# Side-chain edits in a minibinder designed against dihydrofolate reductase type 5

The target was bacterial dihydrofolate reductase type 5.

Target sequence: MKVSLMAAKAKNGVIGCGPHIPWSAKGEQLLFKALTYNQWLLVGRKTFESMGALPNRKYAVVTRSAWTADNDNVIVFPSIEEAMYGLAELTDHVIVSGGGEIYRETLPMASTLHISTIDIEPEGDVFFPNIPNTFEVVFEQHFSSNINYCYQIWQKG

Starting binder sequence: SKEEKKAKKLQKEAEKYEKELKKLIEEVKKGEDKKKVMEKLLILLRKVIELMMEAIKVDKKVTKKVRKLLEAVKKVVIKVEEALEQ

Structure prediction before any mutation:
């Protein structure tokens, strides 16, 4: 099973401040919407509740708590390890969509990263993990918006 | 060579997606349902990004063509999304 990470981060590595994303860059979410269409997503419960379920996606939601989703396209797992074992029977490709703990634990498994860097340095307490030097940027494109951002594809060498 | 055949295949795919984009632009101009056109545009954008990931492994010339296509598709997606928010 191929593992890709997809994230938007600030220049200082921040991806959240508590339960909130501390920016709104218009158009940046279109890359996420396009790349995740008809794909399996791996997310933590808090991130899933924050982003909501989009149509035409399937979600593996990780939580330790007794939690259920009112959505037929959601499967709940008690851990990332169990989610990865379950997903390997369902798909050949999973897109990890956050949050910080989920990114950190899944980054060693990933072959491809889709990273948007937002031209802002907000205060925050949730960070995208340091990208190992085994990954190289193979594509980069700058986009202008209310807050500029740079989209990069990283591949493991 | 295998690389030349792969590059030609990828170039033909890029041309196909270019035609698809032009068709979708015409559908917007004709007043087609913007929500339905947006769904087709998002699928096209994903296909172009996937094509980019293949192109960067094979050929710089095809990669340059696909980069221009990605920019074009994304611009149209943004414009249609803005129209839907009105």
């Amino acid at each position: 099973m191929k593992v890709s990470l997809m994230a938007a981060k600030a220049k200082n590595g921040v991806i959240g401040c508590g339960p909130h994303i501390p920016w709104s860059a218009k158009g940046e979410q279109l890359l996420f919407k396009a790349l995740t269409y008809n794909q399996w997503l791996l997310v933590g419960r808090k991130t899933f509740e924050s982003m909501g379920a989009l149509p035409n996606r399937k979600y593996a939601v990780v939580t330790r708590s007794a939690w259920t989703a009112d959505n037929d396209n959601v499967i709940v797992f008690p851990s990332i390890e169990e989610a990865m074992y379950g997903l390997a029977e369902l798909t050949d490709h999973v897109i990890v969509s956050g949050g910080g703990e989920i990114y950190r634990e899944t980054l060693p498994m990933a072959s491809t990263l889709h990273i948007s860097t937002i031209d802002i340095e907000p205060e925050g307490d949730v960070f995208f993990p340091n990208i190992p030097n085994t990954f190289e940027v193979v594509f980069e494109q700058h986009f202008s918006s209310n807050i500029n951002y740079c989209y990069q594809i990283w591949q493991k060498g | 060579s295998k690389e030349e055949k792969k590059a030609k295949k990828l170039q033909k795919e890029a041309e196909k997606y270019e035609k698809e984009l032009k068709k979708l632009i015409e559908e917007v101009k004709k007043g087609e349902d913007k929500k339905k056109v947006m769904e087709k545009l998002l699928i096209l954008l994903r296909k172009v990004i996937e094509l980019m990931m293949e192109a960067i492994k094979v050929d710089k010339k095809v990669t340059k063509k696909v980069r221009k296509l990605l920019e074009a598709v994304k611009k149209v997606v943004i414009k249609v999304e803005e129209a839907l928010e009105q």

All structures and binding outcomes described here were predicted by computation, and none was measured in an experiment.

## Round 1: position 67

The edit R67->Y, in binder helix 3, had a negative predicted effect relative to the starting design. The arginine had rested against target F139 and hydrogen-bonded to the backbone of target E140. The tyrosine could not be placed with confidence, so its contacts were unknown. A rigid ring may have been a poor substitute for a long, flexible hydrogen-bond donor. The starting design remained the current lead.

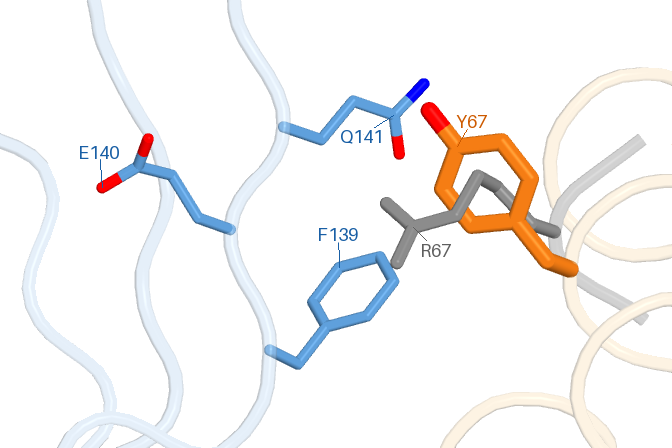
R67->Y beside target F139, E140 and Q141, with the old side chain in gray, the new one in orange and target residues in blue. In every panel, a dashed line is a polar contact in that particular model; a bond that most other predictions lack is treated as absent in the text.

## Round 2: position 74

For K74->Q, also in helix 3, the predicted effect was positive. The lysine had contacted target L31 and F143 and hydrogen-bonded to Y149. Glutamine kept the F143 contact, gave up the others and formed a hydrogen bond to target Q141. A neutral amide may have been easier to accommodate than a charge beside these largely hydrophobic residues. This design became the current lead.

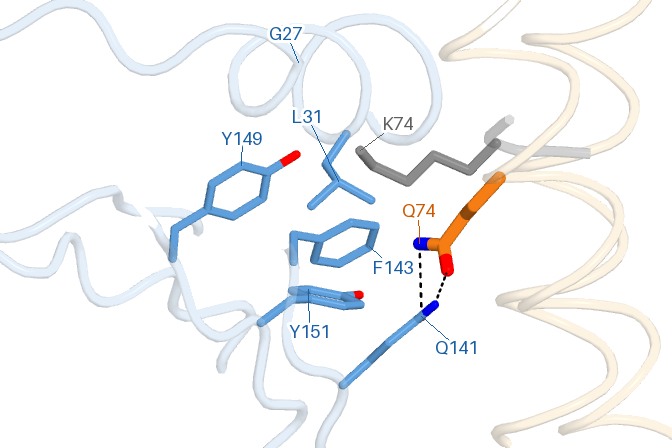
K74->Q with target G27, L31, Q141, F143, Y149 and Y151.

## Round 3: position 67

R67->E gave a negative predicted effect and was discarded. Glutamate still lay against target F139, but the hydrogen bond to the E140 backbone disappeared, as did the one between binder Q74 and target Q141. A carboxylate cannot donate a hydrogen bond as arginine does, and it may also have been repelled by the acidic E140.

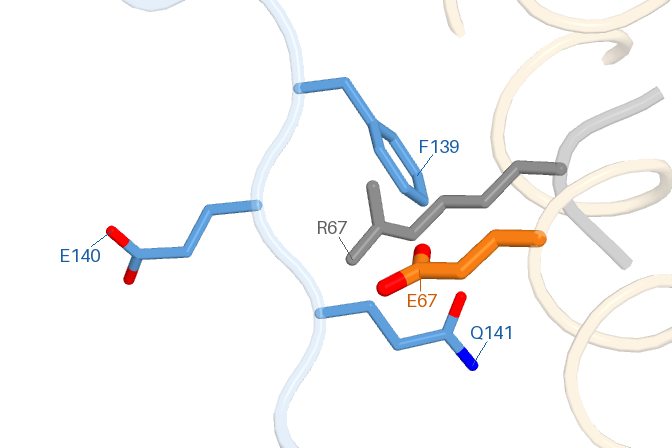
R67->E with target F139, E140 and Q141.

## Round 4: position 46

In binder helix 2, the predicted effect of R46->E was negative. Arginine had spanned target A34 and L35, whereas glutamate reached only A34, and binder L42 lost its own contact with A34. Binder Q74 traded its hydrogen bond to target Q141 for bonds to Y149 and the G27 backbone, and binder I78 met G27. These gains apparently did not make up for poorer coverage of A34 and L35, and R46 was kept.

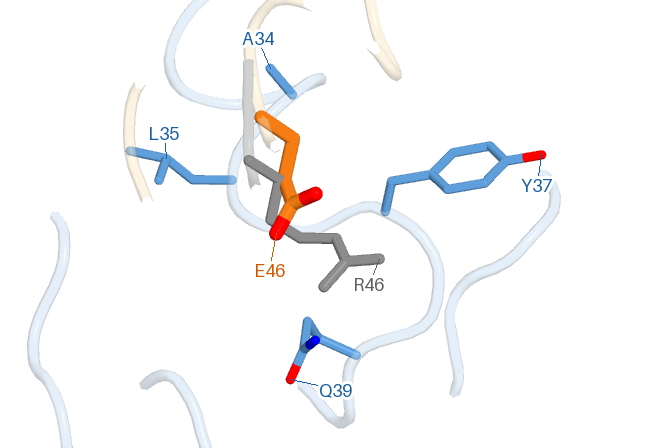
R46->E with target A34, L35, Y37 and Q39.

## Round 5: position 46

R46->N had a negative predicted effect compared with the current lead. Asparagine touched target A34 and hydrogen-bonded to its backbone but did not reach L35. Binder L42 again lost A34, while binder Q74 gained contact with target L31 and lost its bond to Q141. Because an acidic and a neutral replacement both failed to cover L35, the length of arginine plausibly mattered, although a role for its charge was not excluded. The edit was dropped.

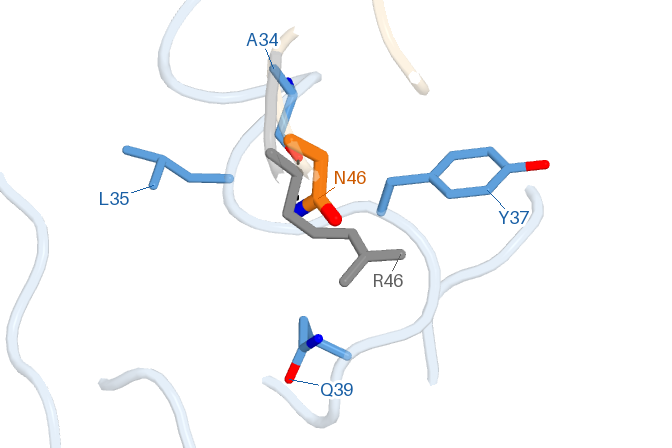
R46->N with target A34, L35, Y37 and Q39.

## Round 6: position 53

With M53->F in helix 2, the predicted effect was negative. In the current lead, methionine lay against target H114 and I153, both in strands. Phenylalanine retained only I153, and binder Q74 switched its hydrogen bond from target Q141 to Y149. The broad, stiff ring may have fitted this part of the sheet less well than an aliphatic chain. M53 stayed.

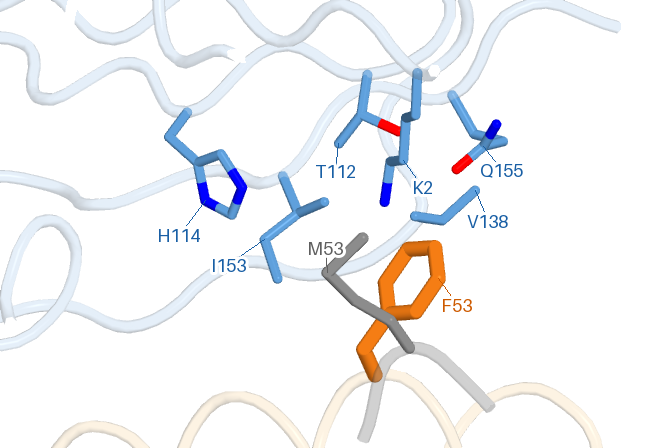
M53->F with target K2, T112, H114, V138, I153 and Q155.

## Round 7: positions 78 and 81

I78->V and E81->D were made together in helix 3, and their joint predicted effect was positive. Isoleucine had contacted target F143, while the smaller valine only grazed G27 and L30. Aspartate stayed against target L30, as glutamate had. Elsewhere, binder L42 gained contact with target K33, and the hydrogen bond to target Q141 passed from binder Q74 to R67. The shorter side chains may have let the helices settle differently, but neither edit could be credited alone. Both entered the current lead.

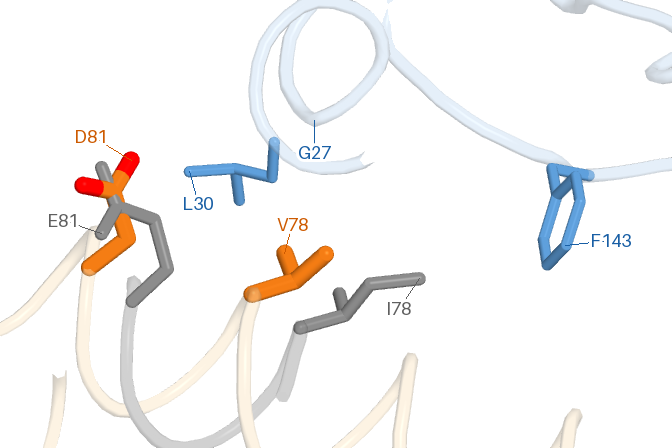
I78->V and E81->D with target G27, L30 and F143.

## Round 8: position 70

The helix 3 edit L70->F produced a positive predicted effect. Leucine had reached only target F139. Phenylalanine kept that contact and extended to L31, Q141, F143 and Y151. The ring probably filled an aromatic-rich patch that leucine had left partly open, burying more nonpolar surface between the target's helix and sheet. F70 was carried forward.

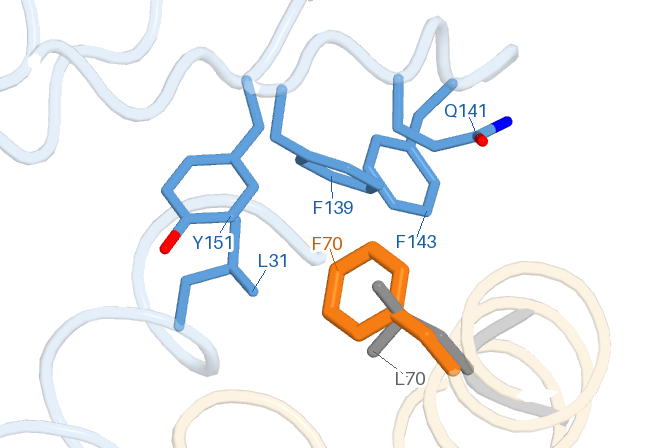
L70->F with target L31, F139, Q141, F143 and Y151.

## Round 9: position 69

L69->V, in helix 3, was predicted to have a neutral effect. Although adjacent to binder F70, neither leucine nor valine made a persistent contact with the target, which probably explained why the smaller side chain made little difference. The current lead kept L69.

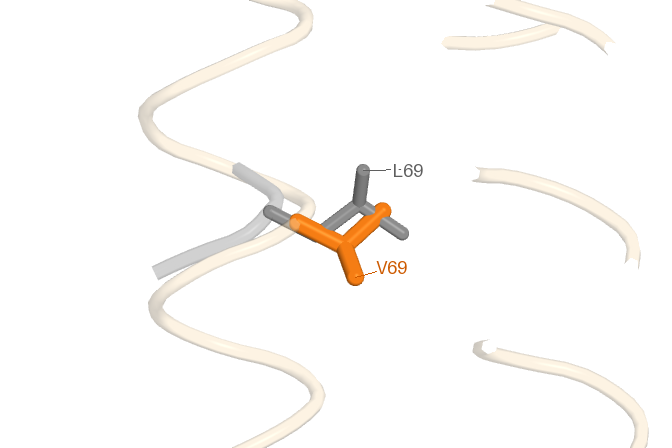
L69->V, with no target residue close enough to be drawn.

## Round 10: position 56

The predicted effect of I56->V in helix 2 was negligible. Isoleucine had contacted target V138 and F139, and valine, shorter by a carbon, held only V138. The lost contact may have been dispensable because binder M52, R67 and F70 also covered F139. The edit was not adopted.

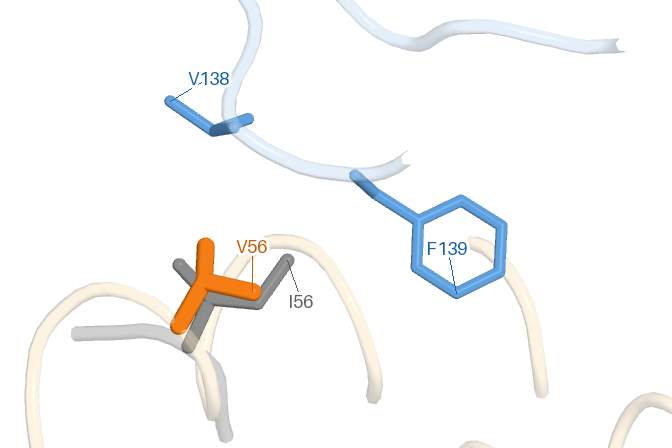
I56->V with target V138 and F139.

## Round 11: position 39

E39->Q in helix 2 made no appreciable difference to predicted binding. The glutamate had only brushed target Y37 and N56, both in loops. Glutamine settled against Y37 and hydrogen-bonded to it. Such a bond, if exposed, would compete with water, which could explain the lack of benefit. Binder E39 was retained.

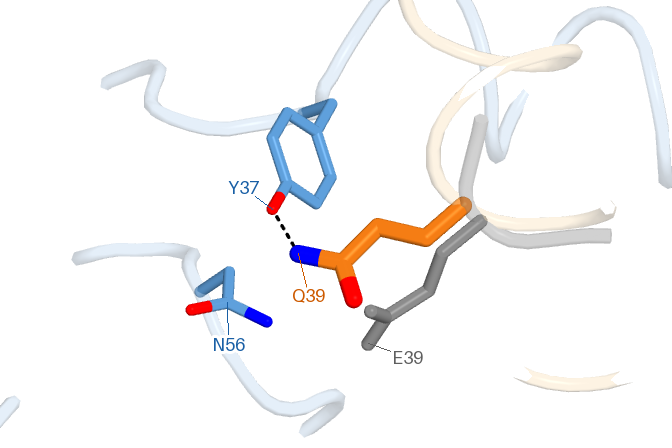
Binder E39->Q with target Y37 and N56.

## Round 12: position 42

For L42->F, in helix 2, the predicted effect was neutral. Leucine had rested on target K33 and A34, and phenylalanine added L30 and Y37. However, binder R46 lost its contact with A34, so the larger ring may have gained surface at a neighbour's expense. The current lead was unchanged.

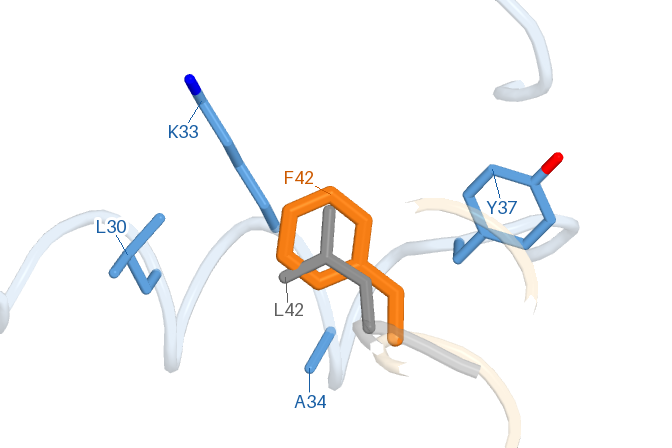
L42->F with target L30, K33, A34 and Y37.

## Round 13: position 53

M53->L left predicted binding essentially unchanged. Like phenylalanine in round 6, leucine kept target I153 and lost H114. The loss of H114 alone was therefore unlikely to explain that earlier result, and the bulk or shape of the ring was a more plausible cause. Methionine remained in the current lead.

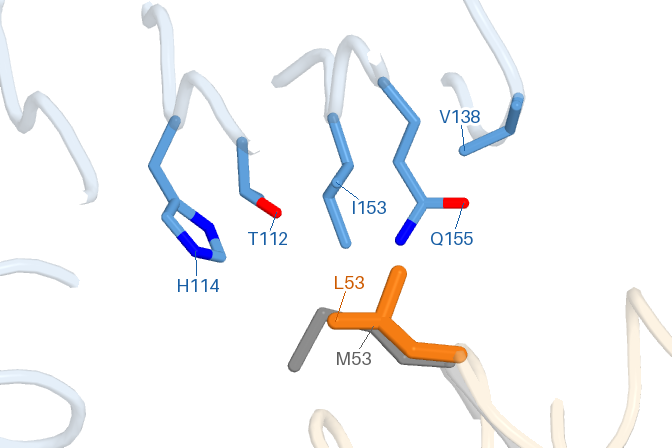
M53->L with target T112, H114, V138, I153 and Q155.

## Round 14: position 70

A negative predicted effect followed F70->M. Methionine preserved the contacts with target F139 and Y151 but gave up L31, Q141 and F143. Together with the leucine comparison in round 8, this suggested that hydrophobicity was not enough here and that the patch favored the breadth of an aromatic ring. F70 stayed in place.

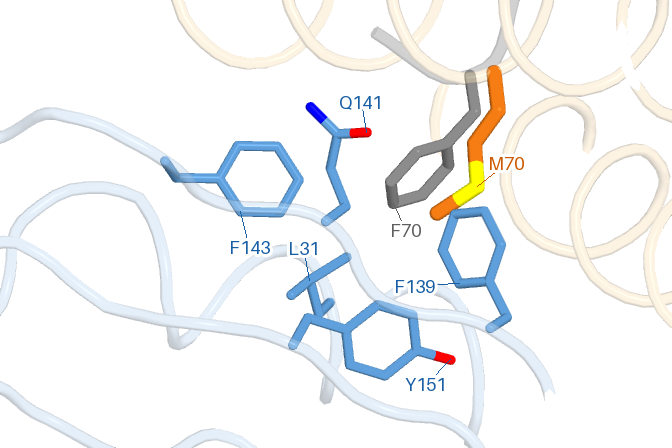
F70->M with target L31, F139, Q141, F143 and Y151.

## Round 15: position 52

M52->E, in helix 2, was negative in its predicted effect. Both side chains lay against target F139, so the contacts alone did not explain the result. One likely cost was stripping water from a carboxylate placed against a nonpolar ring, with no new polar partner in return. The edit was rejected.

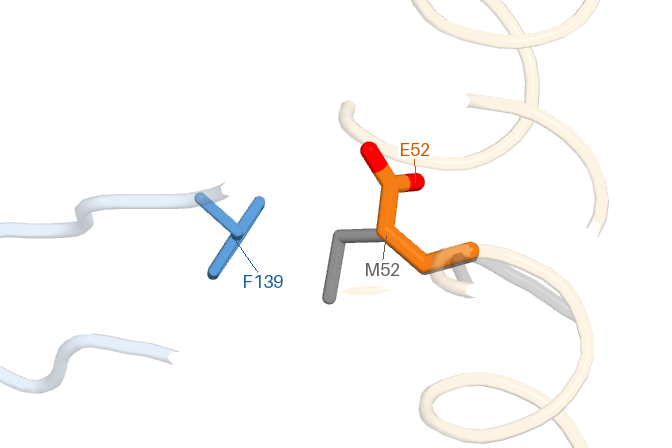
M52->E with target F139.

## Round 16: position 71

E71->L in helix 3 had a positive predicted effect. The glutamate had made only marginal contact with target Q141, whereas leucine sat against both Q141 and F143. Binder E82 also gained a contact with target K26. Replacing a charge with a nonpolar side chain probably extended the buried surface around binder F70. This design became the current lead.

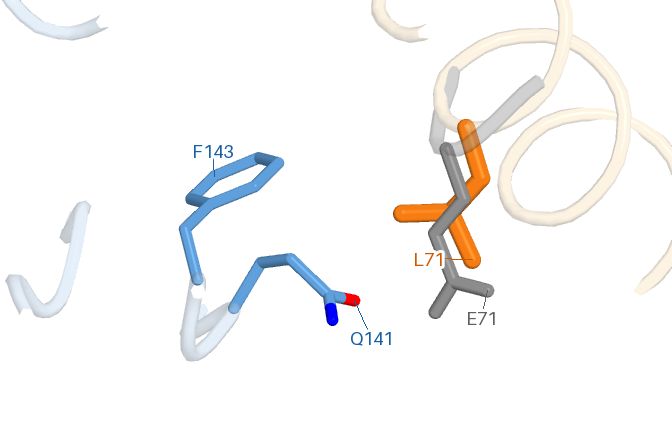
E71->L with target Q141 and F143.

## Round 17: position 79

The predicted effect of K79->R, in helix 3, was negligible. Neither side chain engaged the target consistently, and the exchange preserved the positive charge, so it probably altered little at the interface. The current lead kept K79.

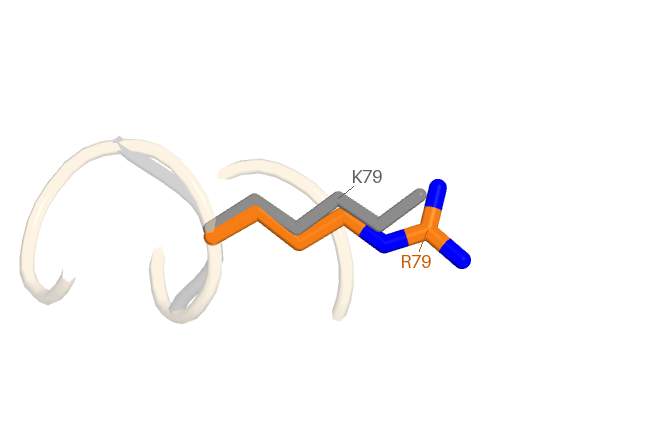
K79->R, with no target residue close enough to be drawn.

## Final design

The best design was the one from round 16, carrying L70->F, E71->L, K74->Q, I78->V and E81->D, all in helix 3. Its predicted binding was far better than that of the starting design, and its interface was modelled with confidence.

Final binder sequence: SKEEKKAKKLQKEAEKYEKELKKLIEEVKKGEDKKKVMEKLLILLRKVIELMMEAIKVDKKVTKKVRKLFLAVQKVVVKVDEALEQ

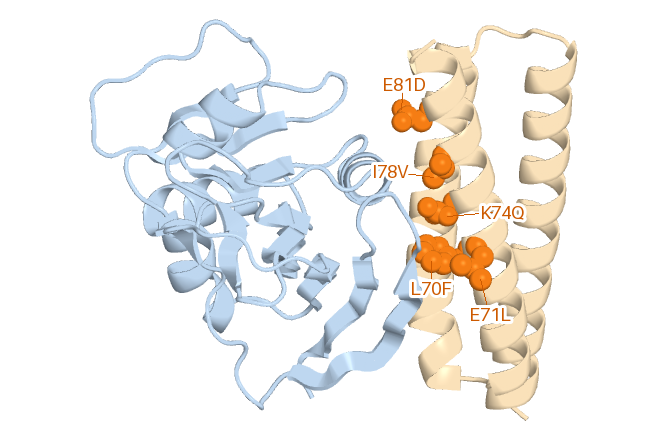
The whole final complex, with the target in pale blue, the binder in pale orange and side chains that differ from the start as orange spheres.

## What the predictions favored

On binder helix 3, the predictions favored an aromatic ring at position 70, set among target L31, F139, Q141, F143 and Y151, and a nonpolar leucine at 71 against Q141 and F143. Position 67 suited arginine, which could lie along target F139 while hydrogen-bonding to Q141 and the E140 backbone. Neutral glutamine was preferred to lysine at 74, and the shorter V78 and D81 were favored as a pair, with binder V77 and D81 meeting target L30.

On helix 2, the predictions favored the long arginine at 46, across target A34 and L35, methionine at 52 against F139, and methionine or leucine at 53 against I153. Binder L42, I43, L45, I49 and I56 supplied further nonpolar contact, although 43, 45 and 49 were never varied. The edits tried at 39, 42, 56, 69 and 79 were tolerated without predicted gain.

The choices to avoid, according to the predictions, were glutamate at 52 or 67 beside target F139, tyrosine at 67, short polar side chains at 46, phenylalanine at 53, and leucine or methionine in place of the ring at 70.